The target is the UPF0235 protein IRI77_36870 from Bryobacterales.

Target sequence: MDLDALRNSLKTDGRLALQIRVIPKSPKTQWAGELGDGSLKVKLAAVPEKGKANEELIRFLAGEFGVRRQQVEIVAGATNPHKQVRIIA

Starting nanobody binder, numbered sequentially along the chain: QVQLQESGGGLVQPGGSLRLSCAASGFTVSRYAMGWFRQAPGKEREFVAASSRSGSRTNYADSVKGRFTISTDNAKNTVYLQMNSLNSGDTAVYYCAAVRLYGLPGGTARIFDYWGQGTQVTVSS

The predicted pose of the binder on its target:
């Protein structure tokens, strides 16, 4: 996974779409590689309930891409570990 | 100016075949995830097929698996939907869609940024 390439795509296109697989209940929120289907894995230091995992994912991605939380949207999979996310610069 | 232009729709008898084309301009299809959706009158737009960037991975709605094939021709900057064994349930307007997505689209229309105007497919005897 090449984070700098993703950041450059966001700058160039003004937007970025990601297929994310989340792994909750982790000690630390961090990238955890790619799946064979091209999804990006993210370990979350959050329980998988009541939107807490979604809030932590949004916080993490906003930080990683240098955007505000409002610029990160979970477009699909809000109640599912397999999520589609859109980031608008 | 990103544009998607579908073609190849028409009237076909049950059991017949059609190939839809979606010519892209303003971007290179190999850098985008591509999708096909359809909408019948009075119904919600539904997912048909998607491919990852470069066409390396594909995903299909259960109702079309084994009958429809999505493919790309990077040299022509065009994505195709080959539709075989058509039945009346396939009657719809078919839309091509694109998004710069890292991963394989899961079938949610909201992720797609660019859409064509649609082409009508009618299956009737």
């Amino acid at each position: 996974m090449d984070l700098d390439a993703l950041r450059n795509s966001l700058k160039t296109d003004g937007r970025l779409a990601l297929q994310i697989r989340v792994i909750p209940k982790s000690p630390k929120t961090q990238w955890a590689g790619e799946l064979g289907d091209g999804s990006l894995k993210v370990k979350l230091a959050a329980v998988p309930e009541k939107g807490k995992a979604n809030e932590e994912l949004i916080r993490f991605l906003a930080g990683e891409f240098g955007v505000r939380r409002q610029q990160v949207e979970i477009v699909a999979g809000a109640t599912n570990p397999h999520k589609q996310v859109r980031i608008i610069a | 100016q990103v544009q998607l232009q579908e073609s190849g729709g028409g009237l076909v008898q049950p059991g017949g075949s059609l190939r839809l084309s979606c010519a892209a301009s303003g971007f290179t299809v190999s850098r985008y995830a591509m999708g096909w959706f359809r909408q019948a009158p009075g119904k919600e737009r539904e997912f048909v097929a998607a491919s990852s960037r470069s066409g390396s991975r594909t995903n299909y709605a259960d109702s079309v698996k084994g009958r429809f094939t999505i493919s790309t021709d990077n040299a022509k900057n065009t994505v195709y939907l080959q539709m075989n064994s058509l039945n009346s349930g396939d009657t719809a307007v078919y839309y091509c869609a694109a998004v710069r997505l890292y991963g394989l689209p899961g079938g949610t229309a909201r992720i797609f940024d660019y859409w064509g105007q649609g082409t009508q497919v009618t299956v009737s005897s």

Every structure and binding outcome here was computed, and none was measured.

## Design 1

G107I + I111M was predicted to weaken binding. In the binder's CDR3 loop, Gly107 had grazed target Gln84, while Ile111 had packed against target Ala17, Val75 and Gln84, all on strands. The variant could not be placed reliably, leaving the cause open. The starting sequence remained the current lead.

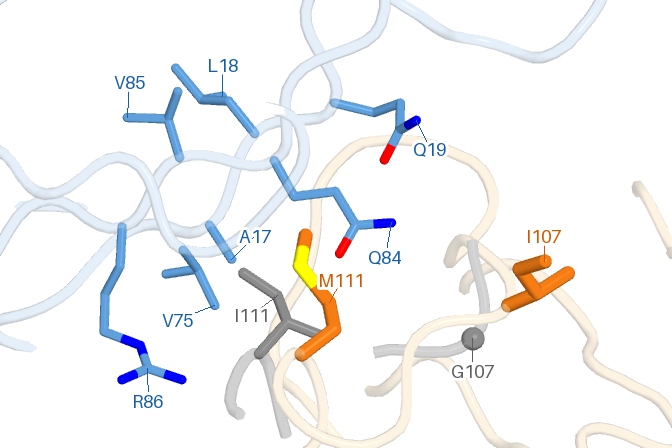
G107I + I111M near target Ala17, Val75 and Gln84, with old side chains gray, new ones orange and target residues blue. Here and below, any dashes link polar atoms that lie close in one sampled model; the description keeps to bonds found in a majority of the models.

## Design 2

D113W was predicted to strengthen binding. Asp113 in CDR3 had packed against target Arg15 and formed a salt bridge with it. Tryptophan gave up the charge pairing but lay against target Asp13, Arg15 and Leu16, so the broader contact of its ring probably outweighed the loss. This design became the current lead.

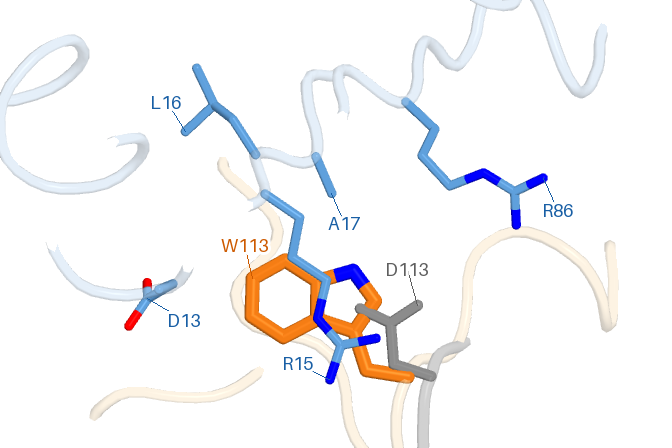
D113W beside target Asp13, Arg15 and Leu16.

## Design 3

R100I + P105T ranked lower and was set aside. In CDR3, Arg100 had formed a salt bridge with Asp13 on a target helix, and Pro105 had only brushed target Gln84. No dependable pose emerged. Isoleucine offers a carboxylate no polar partner, which may have mattered, although replacing proline could also have altered the loop.

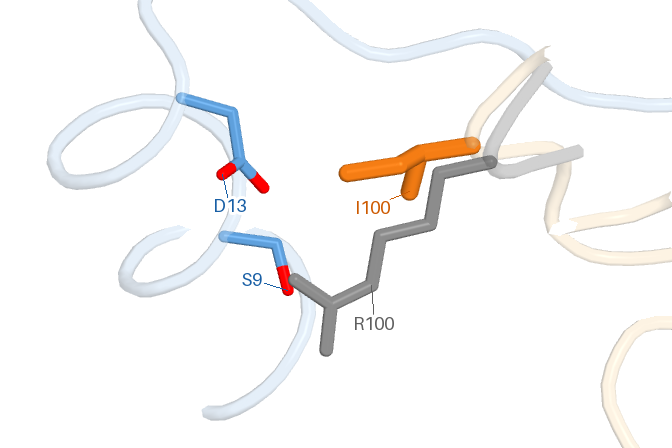
R100I near target Ser9 and Asp13.

## Design 4

With L101I + L104G, predicted binding was much weaker, and the current lead stood. Binder Leu101 had packed against target Ala17 and Leu18, and the backbone of Leu104 had hydrogen-bonded to target Gln84. The new binding arrangement was uncertain. Isoleucine branches closer to the backbone and glycine adds flexibility, so either could have unsettled CDR3.

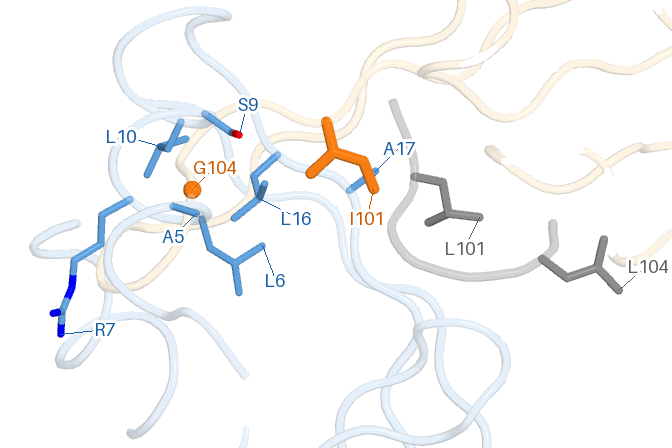
L101I + L104G laid onto the earlier design's pose, with target Leu6, Ser9, Leu16 and Ala17.

## Design 5

L101R + G103A was computed to be strongly unfavorable and was dropped. Binder Leu101 had rested on target Ala17 and Leu18, while Gly103 had skimmed target Gln19, Asp37, Gly38 and Ser39. A charge against nonpolar residues or an extra methyl group in the loop might have been responsible, but the prediction gave no trustworthy structure to check.

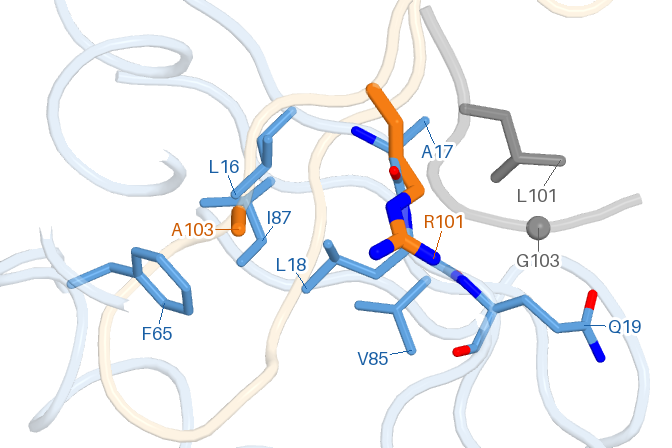
L101R + G103A laid onto the earlier design's pose, with target Ala17, Leu18 and Gln19.

## Design 6

The Y114Q variant was predicted to bind much more weakly and was not kept. Tyr114, at the end of CDR3, had both packed against and hydrogen-bonded to target Arg15. Glutamine can form hydrogen bonds but lacks an aromatic face. Although the variant's pose was unresolved, this single change suggested that the ring supported the interface or the loop's shape.

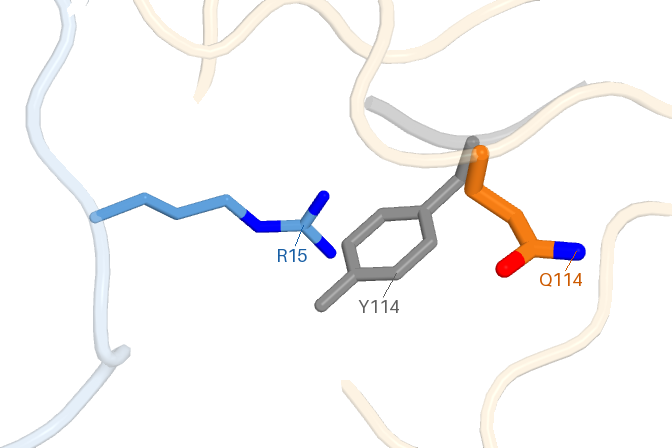
Y114Q laid onto the earlier design's pose, beside target Arg15.

## Design 7

L101E + G106K ranked far lower, leaving design 2 as the current lead. The changes put charges where binder Leu101 had packed on target Ala17 and Leu18 and where Gly106 had lightly touched target Gln84. No reliable complex was obtained. Shielding a carboxylate from water against nonpolar residues is costly, but the lysine could also have contributed.

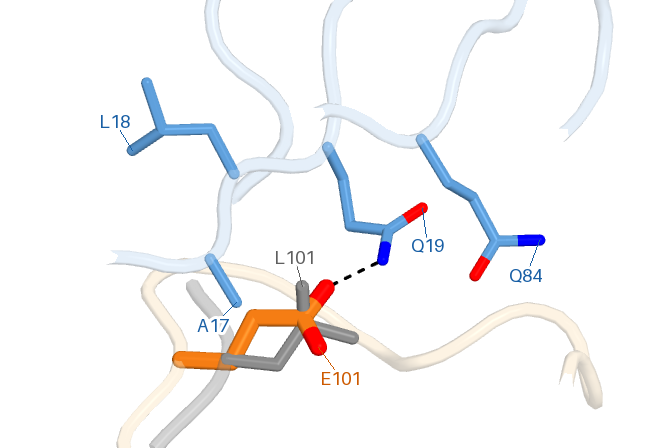
L101E near target Ala17, Leu18, Gln19 and Gln84.

## Design 8

L101M + W113D was computed to be favorable and became the current lead. Binder Met101 kept leucine's contact with target Ala17 and exchanged Leu18 for Gln19 and Gln84. Asp113 recovered its salt bridge with target Arg15, giving up tryptophan's contacts with Asp13 and Leu16. Binder Arg100 also gained a backbone-to-backbone hydrogen bond with target Ala17, and the Gly106 backbone bonded to target Gln84.

Because position 113 had reverted, L101M alone separated this design from the start and accounted for the gain over it. Methionine's flexible, unbranched side chain probably let the loop settle better against the strands.

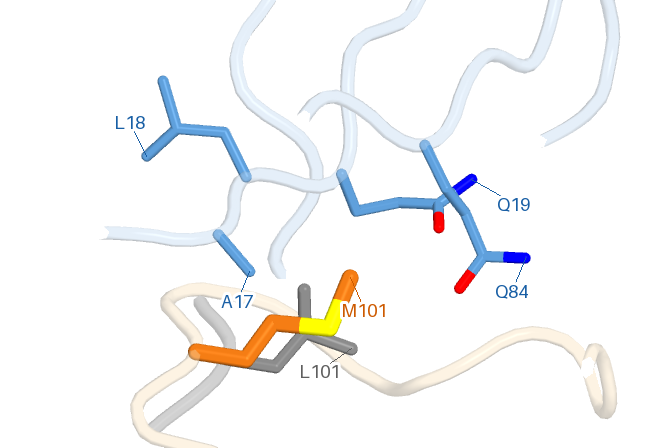
L101M among target Ala17, Leu18, Gln19 and Gln84.

## Design 9

Y102V + D113E was predicted to weaken binding sharply and was discarded. Binder Tyr102 had packed against target Leu6, Ser9, Leu16 and Leu18, where helix meets strand. It had also hydrogen-bonded to Ser9 and paired its backbone with those of Ala17 and Gln19. Valine was probably too small for that site, though glutamate also lengthened the binder's salt-bridge partner for target Arg15. Without a credible pose, the effects could not be separated.

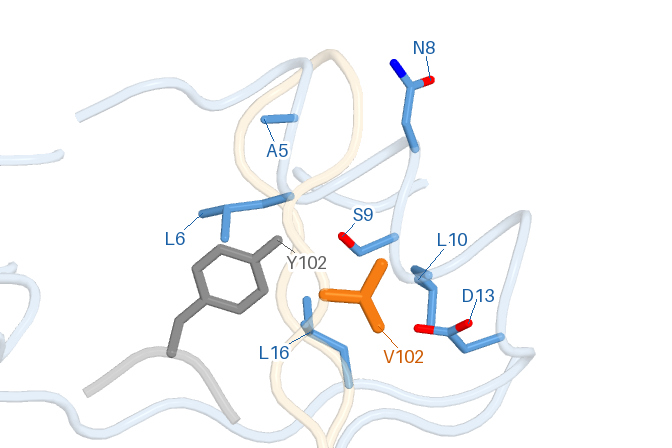
Y102V laid onto the earlier design's pose, with target Leu6, Ser9 and Leu16.

## Design 10

Predicted binding was far weaker with R110P + I111Y, so the current lead was unchanged. Binder Arg110 had formed a salt bridge with target Glu73, packed on Val75 and made hydrogen bonds to the Val75 backbone and, through its own backbone, to Arg86. Proline, lacking both charge and a backbone NH, merely grazed target Gln84.

Binder Tyr111 kept isoleucine's contact with target Val75, lost Ala17 and added hydrogen bonds to Gln84 and Arg86. Binder Leu104 gained a backbone bond to target Asp37, but those made by Arg100 and Gly106 disappeared. The new bonds apparently did not compensate for the wider disruption.

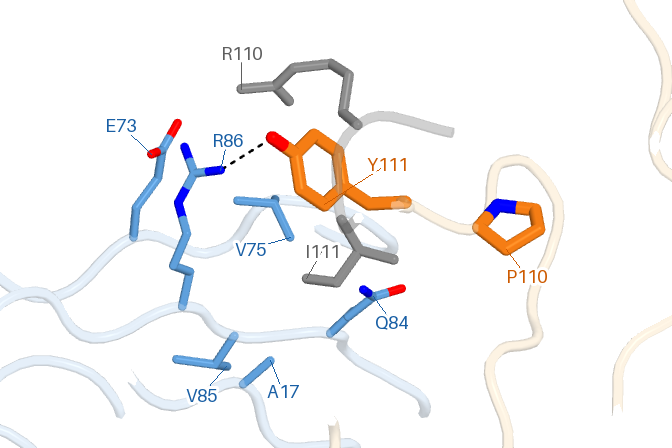
R110P + I111Y near target Glu73, Val75, Gln84 and Arg86.

## Design 11

Y32R ranked lower and was not adopted. Tyr32 in CDR1 had made no persistent target contact, and arginine only just reached target Asp13, without forming a salt bridge. These contacts did not explain the decline.

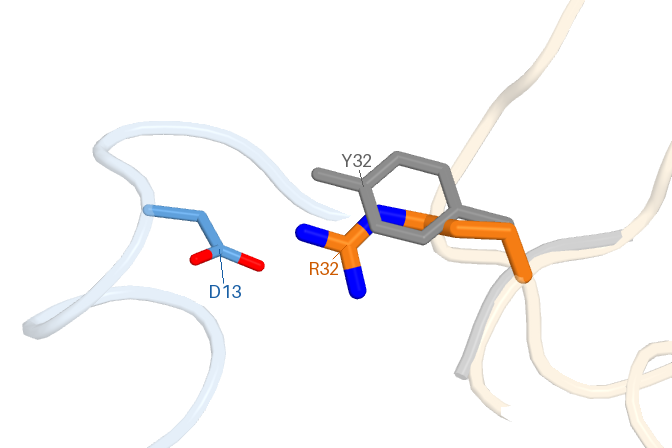
Y32R near target Asp13.

## Design 12

R100N + G106L was predicted to bind much more tightly and became the current lead. Binder Asn100 retained arginine's hydrogen bond to target Ser9, packing on Asp13 and backbone pairing with Ala17. It replaced the Asp13 salt bridge with a hydrogen bond and also bonded to the backbone of target Arg15. A short amide, able to donate and accept hydrogen bonds, seemed well matched to these polar groups.

Binder Leu106 kept glycine's backbone bond to target Gln84 and added packing on Gln19 and Gln84, while Tyr32 gained a hydrogen bond to target Asp13. Either change, or both, could have driven the improvement.

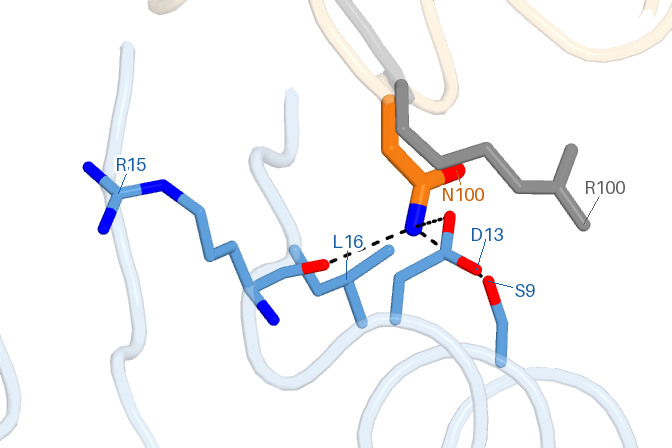
R100N among target Ser9, Asp13, Arg15 and Leu16.

## Design 13

R57I + Y102F left predicted binding about the same, and design 12 remained the current lead. In CDR2, Ile57 still packed on target Asp37 but lost arginine's hydrogen bond to the Gly36 backbone. Binder Phe102 preserved the backbone pairing and the packing on target Leu6 and Leu16, touching Ser9 instead of Leu18. Binder Tyr32 gained packing on target Asp13. Unless opposing effects cancelled, neither the arginine nor the tyrosine hydroxyl at 102 was essential.

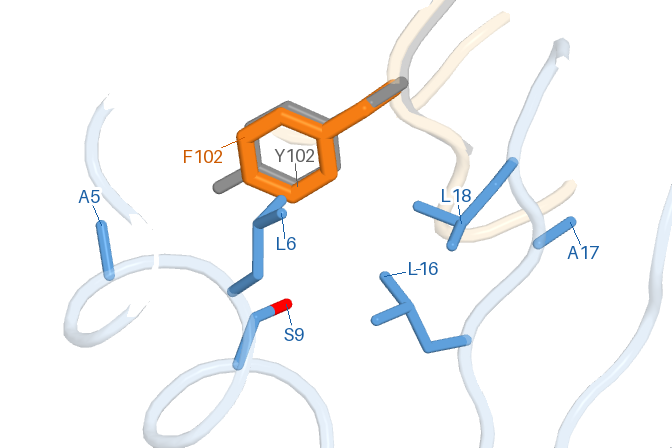
Y102F beside target Leu6, Ser9, Leu16 and Leu18.

## Design 14

Y32N + D113S was computed to be highly unfavorable and was set aside. Binder Asn32 lost tyrosine's hydrogen bond to target Asp13, presumably being too short. Binder Asp113 had by now formed salt bridges with target Arg15 and Arg86, whereas serine only packed against and hydrogen-bonded to Arg15. Both changes removed polar interactions, so either could have been costly.

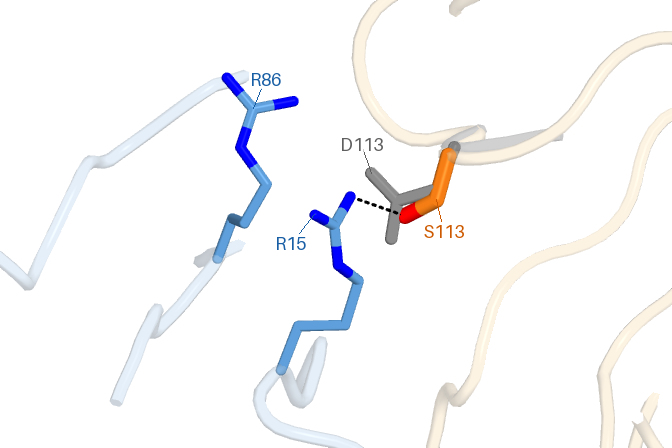
D113S near target Arg15 and Arg86.

## Design 15

I111V + D113E ranked much lower and was not carried forward. The smaller binder Val111 still packed on target Val75 and Gln84 but no longer reached Ala17. Binder Glu113 preserved the salt bridges with target Arg15 and Arg86, while Asn100 lost its packing on target Asp13. Conserving charge and nonpolar character was not enough, which suggested that side-chain length mattered at one or both positions.

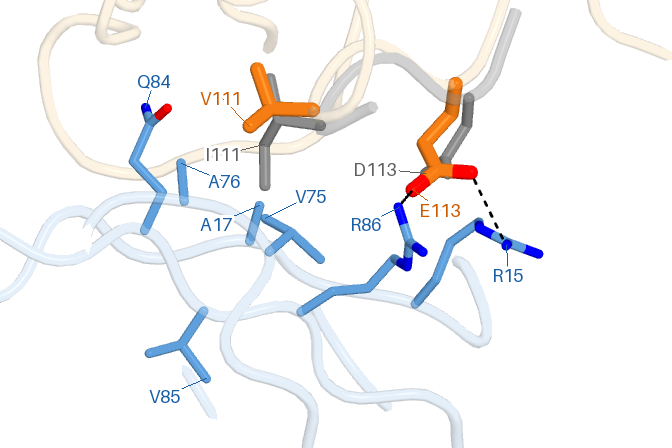
I111V + D113E near target Arg15, Ala17, Val75, Gln84 and Arg86.

## Design 16

For F112L + Y114R, predicted binding was much weaker, and the current lead held. Binder Phe112 and Tyr114 had made only glancing contact with target Arg86 and Arg15, respectively, and the variant's placement was unreliable. Such slight contacts did not explain the loss. The rings may have supported CDR3, or the new arginine may have been repelled by target Arg15.

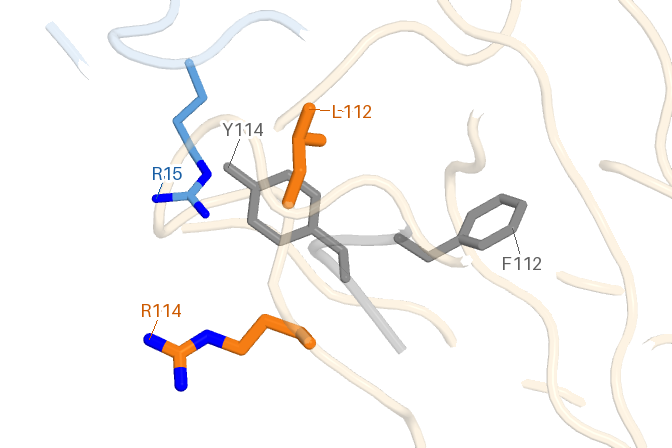
F112L + Y114R laid onto the earlier design's pose, near target Arg15.

## Design 17

R57S + L106N was predicted to strengthen binding and became the current lead. Binder Ser57 stayed against target Asp37 without arginine's bond to the Gly36 backbone. Binder Asn106 gave up leucine's contact with target Gln19 but kept the packing and backbone bond to Gln84, adding a side-chain hydrogen bond to it. That pairing of amides was a plausible source of the gain, although neither change was tested alone.

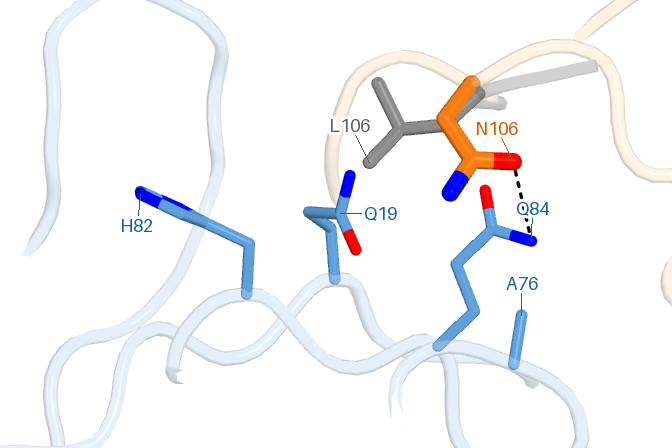
L106N near target Gln19 and Gln84.

## Design 18

L104I + D113V was predicted to bind far more weakly and was dropped. Binder Leu104 had packed on target Asp37, and Asp113 had paired with target Arg15 and Arg86. No convincing pose was found. Valine offered neither aspartate's charge nor tryptophan's broad surface, a possible explanation, though isoleucine's branching could also have disturbed the loop.

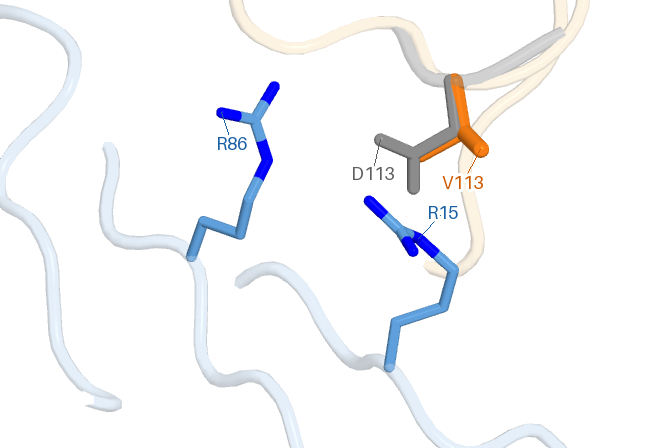
D113V laid onto the earlier design's pose, near target Arg15 and Arg86.

## Design 19

N100F + L104F ranked far lower and was not kept. Binder Phe100 packed on target Ser9 and Leu16 and retained the backbone pairing with Ala17, but lost asparagine's hydrogen bonds to Ser9, Asp13 and Arg15. Binder Phe104 traded packing on target Asp37 for a backbone bond to Gln84. Binder Tyr32 also lost its bond to target Asp13, and Asn106 its backbone bond to Gln84. The added nonpolar bulk apparently could not replace this polar network.

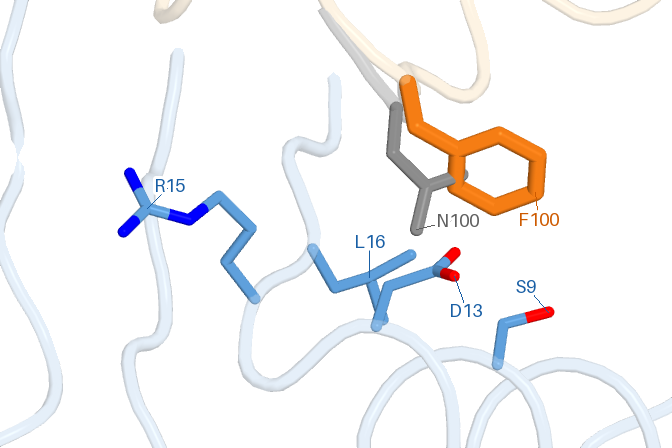
N100F beside target Ser9, Asp13, Arg15 and Leu16.

## What the predictions favored

Design 17 was the best overall, carrying R57S + R100N + L101M + G106N relative to the start. It was predicted to bind much more tightly than the starting nanobody, with a confidently modelled interface.

Final sequence: QVQLQESGGGLVQPGGSLRLSCAASGFTVSRYAMGWFRQAPGKEREFVAASSRSGSSTNYADSVKGRFTISTDNAKNTVYLQMNSLNSGDTAVYYCAAVNMYGLPNGTARIFDYWGQGTQVTVSS

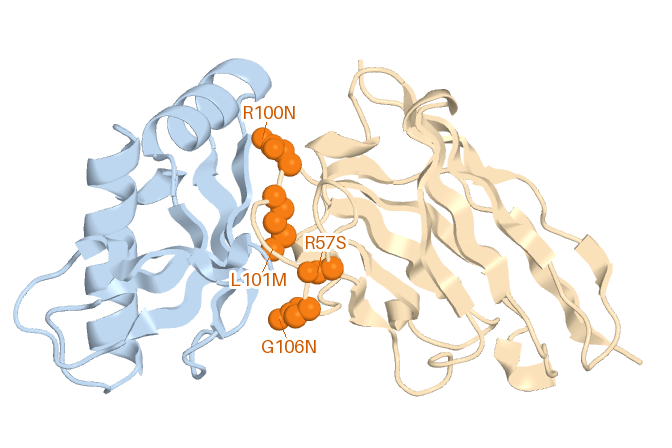
The whole final complex, with the target pale blue, the binder pale orange and side chains that differ from the start as orange spheres.

The predictions favored an interface carried by CDR3, with the backbone of binder residues 100 and 102 paired to the target strand at Ala17 and Gln19. The preferred binder had a short amide at 100 for target Ser9, Asp13 and the Arg15 backbone, a flexible methionine at 101 across Ala17, Gln19 and Gln84, and an aromatic ring at 102 against Leu6 and Leu16. Binder Asn106 addressed target Gln84, Arg110 paired with Glu73, Ile111 covered Ala17 and Val75, and Asp113 met Arg15 and Arg86, although tryptophan at 113 had ranked higher in the starting background. Outside CDR3, Tyr32 reached target Asp13, and position 57 tolerated varied side chains.

The predictions argued against nonpolar residues at binder position 100, charges at 101, proline at 110, glutamate, serine or valine at 113, and loss of the rings at 32, 102 or 114. Every design that replaced Leu104 or Ile111 also ranked lower. Most of these cautions came from paired changes, and only those for Tyr32 and Tyr114 rested on a change made alone.